Engineer: The target is a two-component response regulator from Azospirillum.

Target sequence: MAKPTILLVDDSVLMRTIIGDIVRADDELSLVGAAENGKVALEMVKTLKPDIVLLDIEMPEMSGLEVMEHLSLMSRAKVIIISSVAQVGSPEANEARALGAVEIIAKPSGTMSLDLAHKKGHDIVAAIRRAAGLPPPAKP

Starting minibinder: HSEKEEEEIRKRQEEELKKPVKRYLRYEKKFEKKEYKNKKEIEKMFEKIYKLAEKIDKNGYNKEEMEELKRLLDELEKML

Here is the predicted structure of the unmutated complex.
């Protein structure tokens, strides 16, 4: 069976490593690449044609919102926004939804307790599975 | 150094953070599998390591901070 393919886009080595590990730990998902910026991301979308893009909205030079605009013209991939400052109702969250993001979720952060950081990792996988039409992951 | 060469150096230095972060994640999984009497002390060590890694990631490569990160991971390993 073909697993849904995931492209991760985040300019942080720390986040790419952490979120990459979270996605790779789920046997029903396939992480096919990790891009460090919007330009690399758009090139990878053309070559890898991922089903789902996990997209950091706060990147230098080409923001995640700009990446979303380009993606809408070139790909049918579903976009999940990941944000270090995701808030329900924030202007950035509202704009991302208007541009077609299917979900907006928070990344793990250094100010979170270890238990909360693990819950955020589970939430990331759950969002990916929802976007892919898969059952939710087993409860931690 | 040319602008391209400087970017490559910076990216290689950033990639040096991957190994310590992967160690952190491996120890996190080990910590989840077992009950510890000193759980809160271990949790504080995880938080300290994460904050340092976050600082290095945000501010860029720093040899002294990378060495401290590795030392803290070695200490955490002994606690697990």
């Amino acid at each position: 069976m073909a697993k849904p393919t995931i492209l991760l886009v985040d300019d942080s080595v720390l986040m790419r490593t952490i979120i990459g590990d979270i996605v790779r730990a789920d046997d029903e998902l396939s992480l096919v690449g990790a891009a460090e910026n919007g330009k690399v991301a758009l090139e990878m979308v053309k070559t890898l044609k991922p089903d789902i893009v996990l997209l950091d909205i706060e990147m230098p030079e080409m923001s995640g919102l700009e990446v979303m605009e380009h993606l809408s013209l070139m790909s049918r991939a579903k976009v999940i926004i990941i944000s270090s400052v995701a808030q329900v109702g924030s202007p950035e969250a509202n704009e991302a939804r208007a541009l077609g993001a299917v979900e907006i979720i928070a990344k793990p952060s250094g100010t979170m307790s270890l238990d909360l950081a693990h819950k955020k990792g589970h939430d990331i996988v759950a969002a990916i599975r929802r976007a892919a039409g898969l059952p939710p992951p087993a409860k931690p | 150094h040319s602008e391209k060469e400087e970017e490559e150096i910076r990216k290689r230095q950033e990639e040096e953070l991957k190994k310590p972060v992967k160690r952190y994640l491996r120890y996190e999984k080990k910590f989840e599998k077992k009950e510890y009497k000193n759980k809160k002390e271990i949790e504080k060590m995880f938080e300290k390591i994460y904050k340092l890694a976050e600082k290095i990631d945000k501010n860029g490569y720093n040899k002294e901070e990378m060495e401290e990160l590795k030392r803290l991971l070695d200490e955490l390993e002994k606690m697990l």

Analyst: Every structure here, and every gain, loss or unchanged result, is computed rather than measured.

Engineer: With the starting design as the reference, is binding preserved in the Lys34Gly variant?

Analyst: Yes, predicted binding is essentially preserved. Neither residue at this binder loop position touches the target consistently, although binder Lys51 loses contact with target Gly110. The reference stays, since only improvements are carried forward.

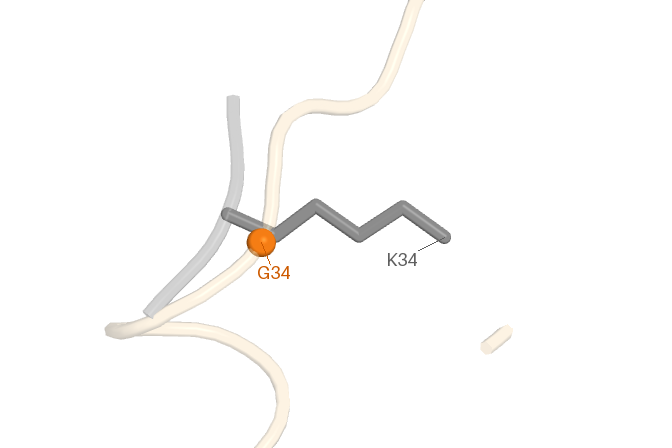
Lys34Gly, with the old side chain gray and the new orange; target residues, otherwise blue, are too distant to appear. Throughout, dashed lines are the polar contacts of just the one model drawn; a bond that most other predictions lack is treated as absent in the text.

Engineer: True or false: Glu47Tyr+Tyr50Leu+Glu54His strengthens binding.

Analyst: False; predicted binding gets far weaker, and the variant cannot be placed reliably. In the reference's second helix, Tyr50 lies against target Leu14, Ile18, Ser109 and Gly110 and hydrogen-bonds to the Pro108 backbone. Leucine lacks that ring and hydroxyl, a plausible cause, though the other mutations may contribute.

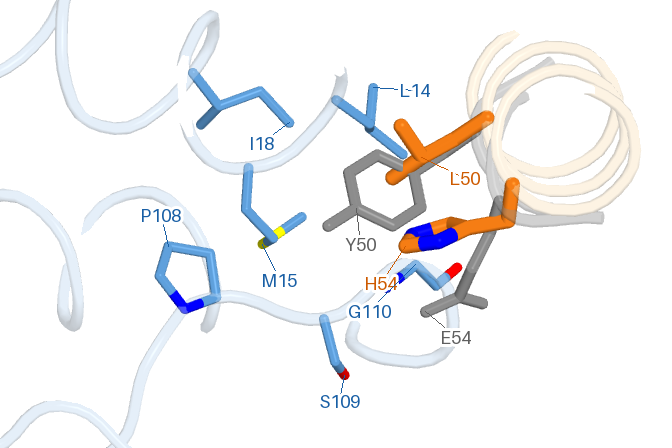
Tyr50Leu and Glu54His with target Leu14, Ile18 and Pro108 to Gly110.

Engineer: Does Tyr24His+Lys51Glu+Glu54Gln make the binder stick better?

Analyst: No, it makes modelled binding much worse. Binder positions 24 and 51 lose touch with target Leu114 and Gly110 respectively, while binder Gln54 still meets target Leu14. Binder Asp57 also loses its hydrogen bond to that leucine's backbone, suggesting a wider disturbance.

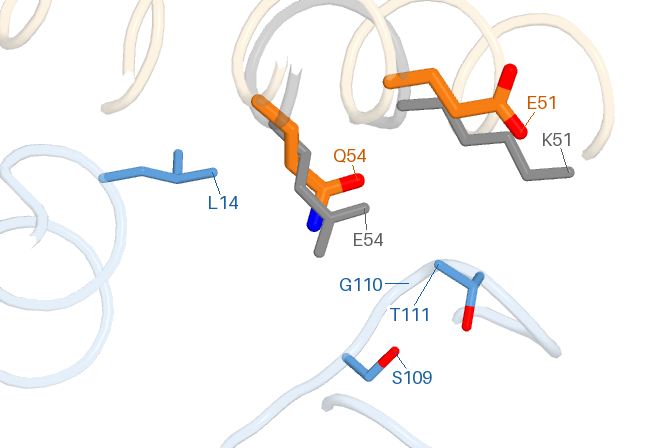
Glu54Gln and Lys51Glu with target Leu14 and Ser109 to Thr111.

Engineer: Does Lys11Arg+Glu14Asp+Leu25Lys hurt binding?

Analyst: Yes, it is predicted to hurt badly. In the binder's first helix, Leu25 covers target Thr17, Ile18 and Asp21, whereas lysine only grazes that patch. Binder Lys29 also loses its salt bridge to target Asp21. Such losses apparently outweigh new bridges from binder Arg11 and Asp14 to target Glu36 and Arg16.

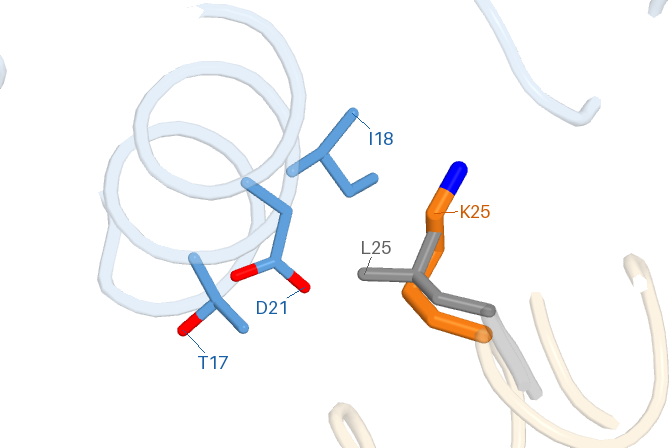
Leu25Lys with target Thr17, Ile18 and Asp21.

Engineer: Does Lys22Leu+Glu28Ser+Glu32Met retain less affinity than the reference?

Analyst: No, it holds more predicted affinity and becomes the reference. Binder Leu22 rests on target Thr17, which lysine only brushed. Binder positions 28 and 32 give up hydrogen bonds to target His118, but Met32 lies across target Leu114, Asp115 and His118. Added nonpolar contact may explain the gain, though no mutation can be credited alone.

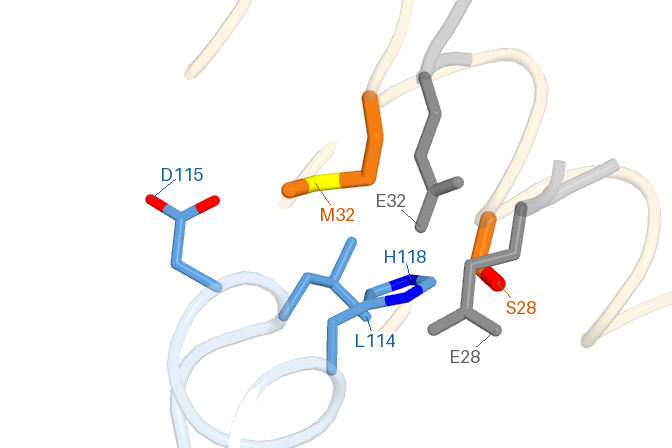
Glu32Met and Glu28Ser with target Leu114, Asp115 and His118.

Engineer: Is binding preserved when this reference takes Lys18Arg+Leu22Phe+Glu54Gly?

Analyst: No, computed binding is reduced. Binder Phe22 keeps the contact with target Thr17, but binder Arg18 brings positive charge near target Arg16. Binder Gly54 hardly reaches target Leu14 and may loosen its own helix. Repulsion or flexibility could be responsible.

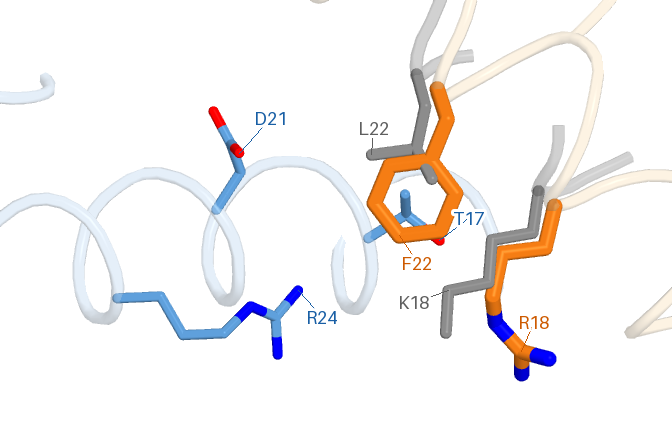
Lys18Arg and Leu22Phe with target Thr17, Asp21 and Arg24.

Engineer: True or false: Arg10Lys+Glu14Asp+Glu54Ala strengthens binding.

Analyst: False; predicted binding is essentially unchanged. Binder positions 10 and 14 lose salt bridges to target Glu36 and Arg16, perhaps offset by less repulsion between position 14 and Glu36. Binder Ala54 only skims target Leu14, so the glutamate's packing there seems dispensable.

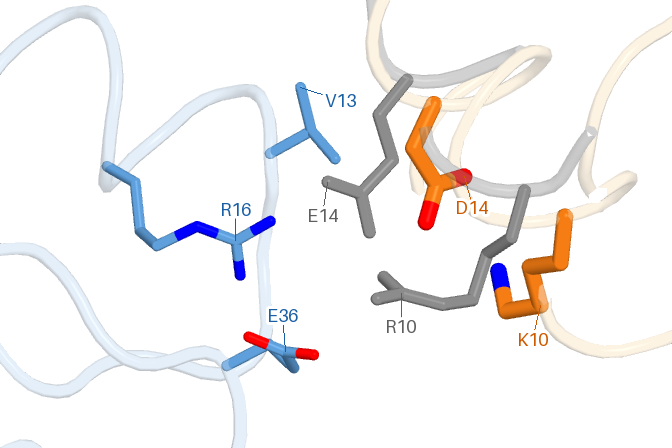
Glu14Asp and Arg10Lys with target Val13, Arg16 and Glu36.

Engineer: Does Lys18Ala give the binder a better grip?

Analyst: No, modelled binding stays roughly where it was. Lysine and alanine both make only glancing contact with target Val13 and Thr17, so the long side chain probably adds little.

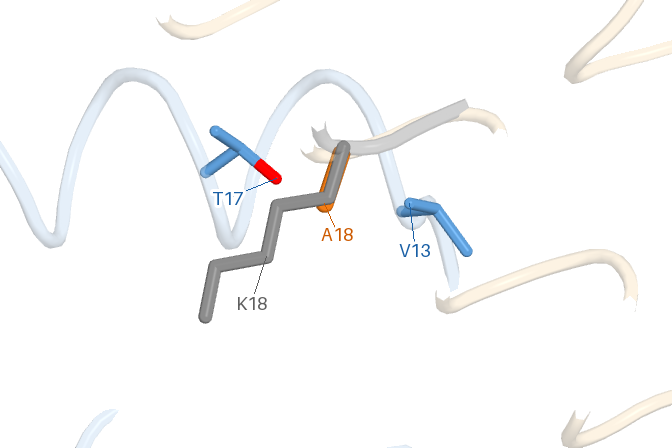
Lys18Ala with target Val13 and Thr17.

Engineer: Does Glu14Lys+Phe46Leu+Asp57Ile hurt binding?

Analyst: Yes, predicted binding suffers greatly, and no dependable arrangement emerges. In the reference, binder Asp57 hydrogen-bonds to target Ser12 and the backbone of Val13 and Leu14. Aspartate suits the exposed amides at the start of a helix, which isoleucine cannot satisfy. Losing the binder's Phe46 ring or putting lysine near target Arg16 could also matter.

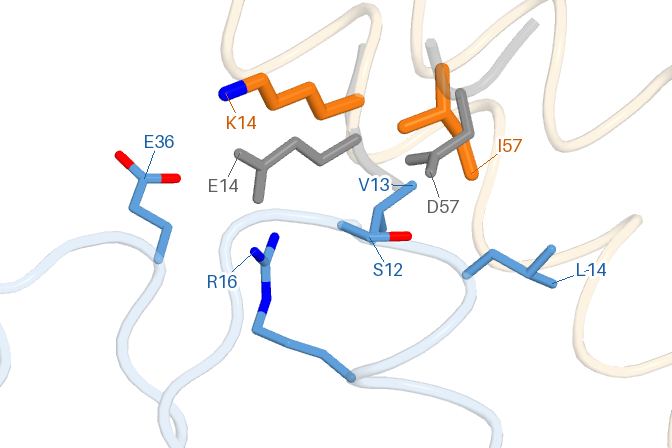
Asp57Ile and Glu14Lys with target Ser12, Val13, Leu14 and Arg16.

Engineer: Does the Arg12Met variant retain less affinity than the reference?

Analyst: No, it is expected to retain about the same. This position in the binder's first helix makes no lasting target contact with either side chain.

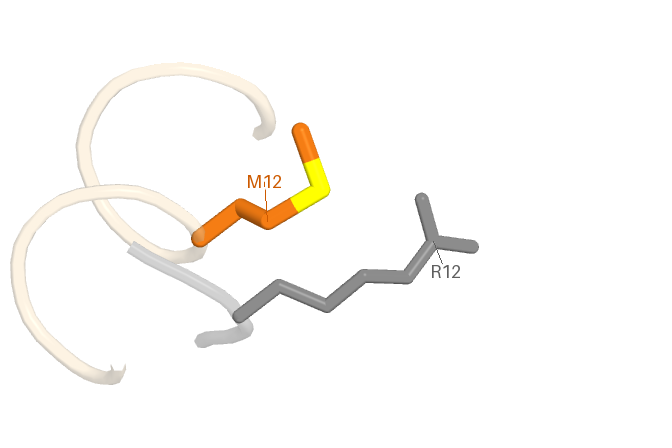
Arg12Met, with no target residue near enough to draw.

Engineer: Is binding preserved in the Glu14Arg+Lys29Tyr+Ala53Asp variant?

Analyst: No, predicted binding is sharply reduced, and the placement is uncertain. The mutations remove the binder's salt-bridge partners for target Arg16 and Asp21, and put a charge beside the target's nonpolar Leu14. Any of these could be costly.

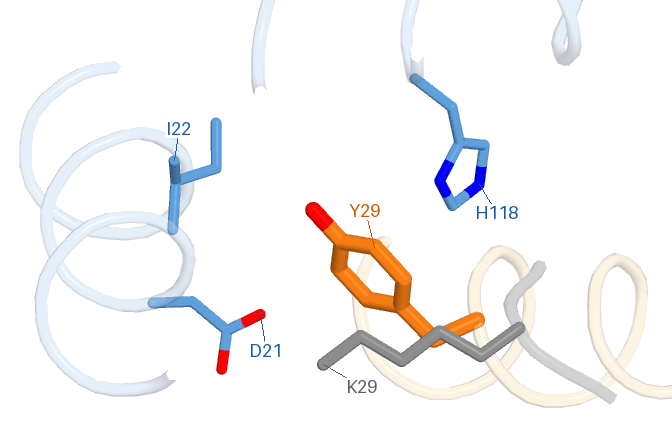
Lys29Tyr, laid onto the reference's pose, with target Asp21, Ile22 and His118.

Engineer: True or false: Tyr50Thr+Ala53Phe+Asp57Thr strengthens binding.

Analyst: False; computed binding gets much weaker. The binder shifts, and its Thr50 meets only target Thr111 in place of tyrosine's broad patch. Binder Thr57 lacks aspartate's hydrogen bonds. Binder Phe53 does press on target Leu14, but apparently cannot compensate and may itself force the shift.

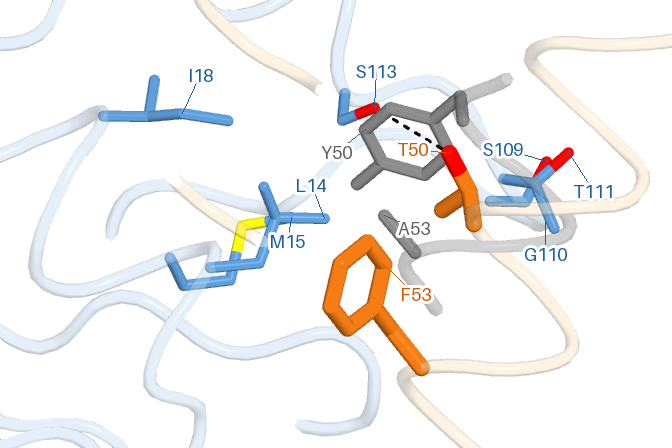
Tyr50Thr and Ala53Phe with target Leu14, Ile18, Gly110 and Thr111.

Engineer: Does Phe46Trp make the binder stick better?

Analyst: No, it makes predicted binding far worse. Both rings reach from the binder's second helix to target Leu114, so the contacts don't explain the drop. Tryptophan may be too bulky for the space.

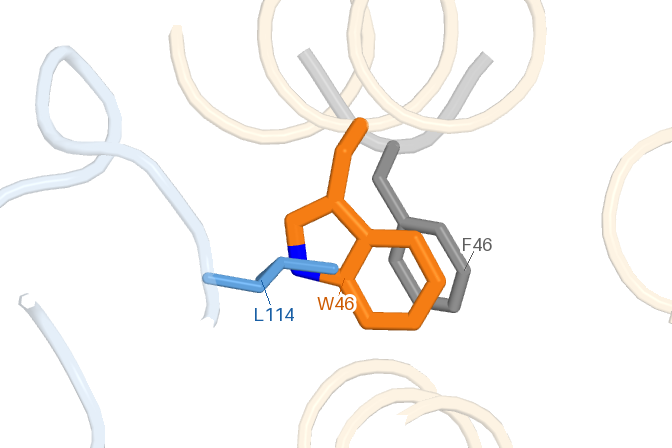
Phe46Trp with target Leu114.

Engineer: Does Glu14Trp hurt binding?

Analyst: Yes, it hurts modelled binding. Tryptophan still touches target Val13 but forfeits the bridge to target Arg16, and binder Met32 leaves target Leu114. An earlier Asp14 variant loses that bridge without penalty, so bulk may be the larger problem.

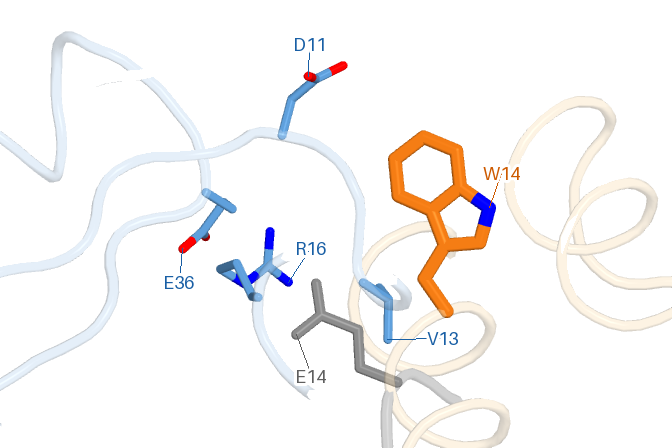
Glu14Trp with target Asp11, Val13, Arg16 and Glu36.

Engineer: Does the Pro20Leu variant retain less affinity than the reference?

Analyst: No, its computed affinity is higher, and it becomes the reference. Neither residue steadily contacts the target. Proline disrupts helical hydrogen bonding, so leucine may regularize the binder's first helix, whose Lys11 now forms a salt bridge with target Glu36.

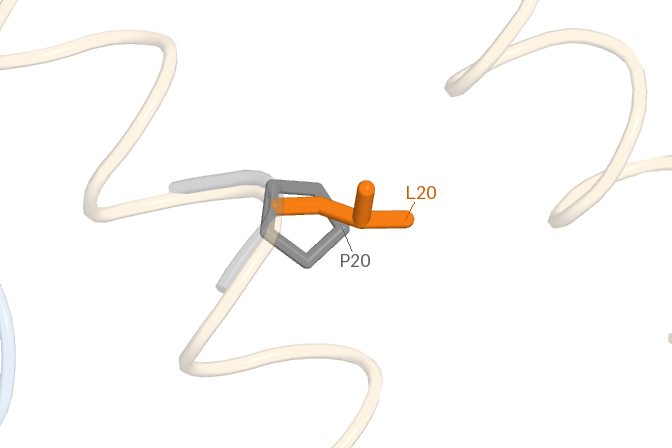
Pro20Leu, with no target residue within drawing range.

Engineer: Is binding preserved in the Lys11Glu+Glu14Phe+Leu25Tyr variant?

Analyst: No, predicted binding falls steeply. The binder moves, with its Tyr25 keeping target Ile18 but trading Thr17 and Asp21 for Ile22 and Ala117. Salt bridges to target Glu36, Arg16 and Asp21 disappear. The larger rings and the charge reversal may share the blame.

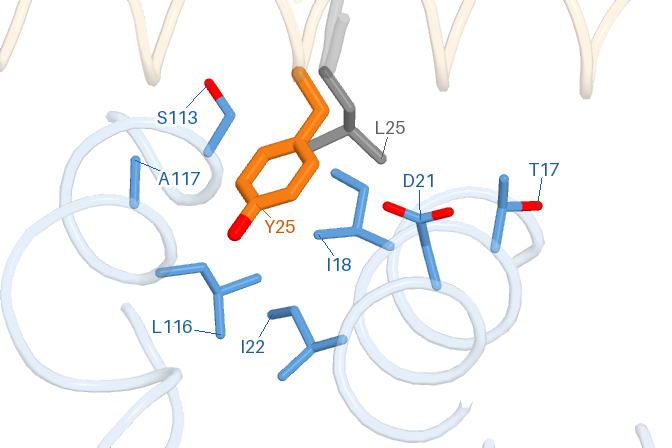
Leu25Tyr with target Thr17, Ile18, Asp21, Ile22 and Ala117.

Engineer: True or false: Arg10Lys+Glu14Asp+Lys18Ala strengthens binding.

Analyst: False; modelled binding is essentially unchanged. The bridges to target Glu36 and Arg16 go, and binder Ala18 only brushes target Thr17, while binder Asp14 stays against target Val13. Those bridges look optional, which also argues against the binder's Lys11 bridge alone explaining the Pro20Leu gain.

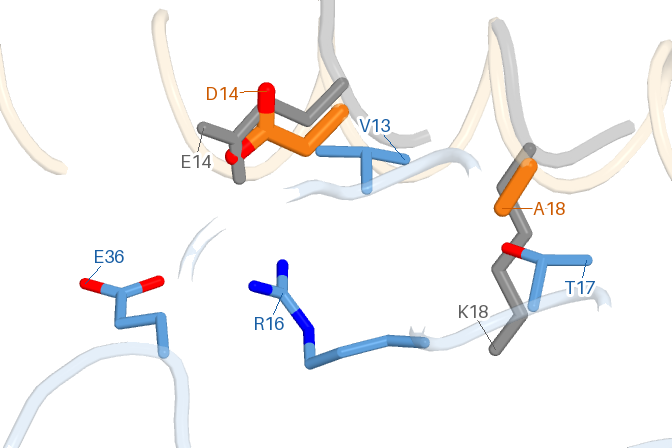
Glu14Asp and Lys18Ala with target Val13, Arg16, Thr17 and Glu36.

Engineer: Which design is best overall?

Analyst: The one carrying Pro20Leu+Lys22Leu+Glu28Ser+Glu32Met, which is predicted to bind far better than the start.

Final sequence: HSEKEEEEIRKRQEEELKKLVLRYLRYSKKFMKKEYKNKKEIEKMFEKIYKLAEKIDKNGYNKEEMEELKRLLDELEKML

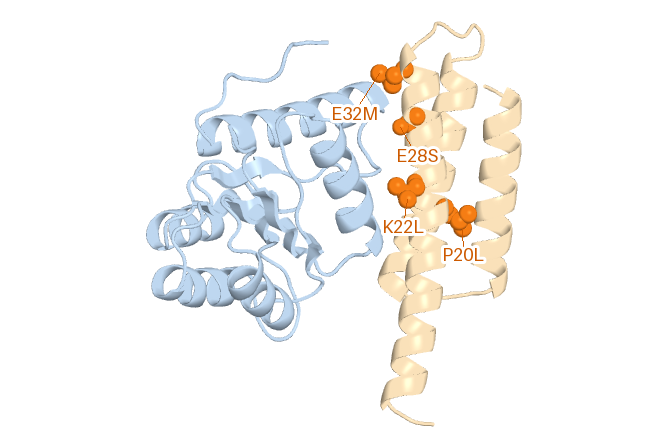
The final complex, with the target pale blue, the binder pale orange and side chains that differ from the start as orange spheres.

Engineer: What does this target want from a binder?

Analyst: The predictions favor nonpolar coverage of target Leu14, Thr17, Ile18 and Leu114. The binder's first helix supplies Val21, Leu22, Leu25, Phe31 and Met32, with Lys29 pairing with target Asp21, and does better with leucine than proline at position 20. Its second helix supplies Phe46 against target Leu114, Tyr50 between the target's Leu14 and Ser109–Gly110 loop, and Asp57 for hydrogen bonds around target Ser12.

The predictions disfavor tryptophan at binder positions 14 and 46. They also argue against replacing binder Leu25, Lys29, Tyr50 or Asp57, though that evidence comes from combined mutations. Binder positions 10, 12 and 34 tolerate the changes tried, 14 accepts aspartate, and 18 and 54 accept alanine. Overall, they favor well-fitting side chains on regular helices over extra salt bridges at the edge of the interface.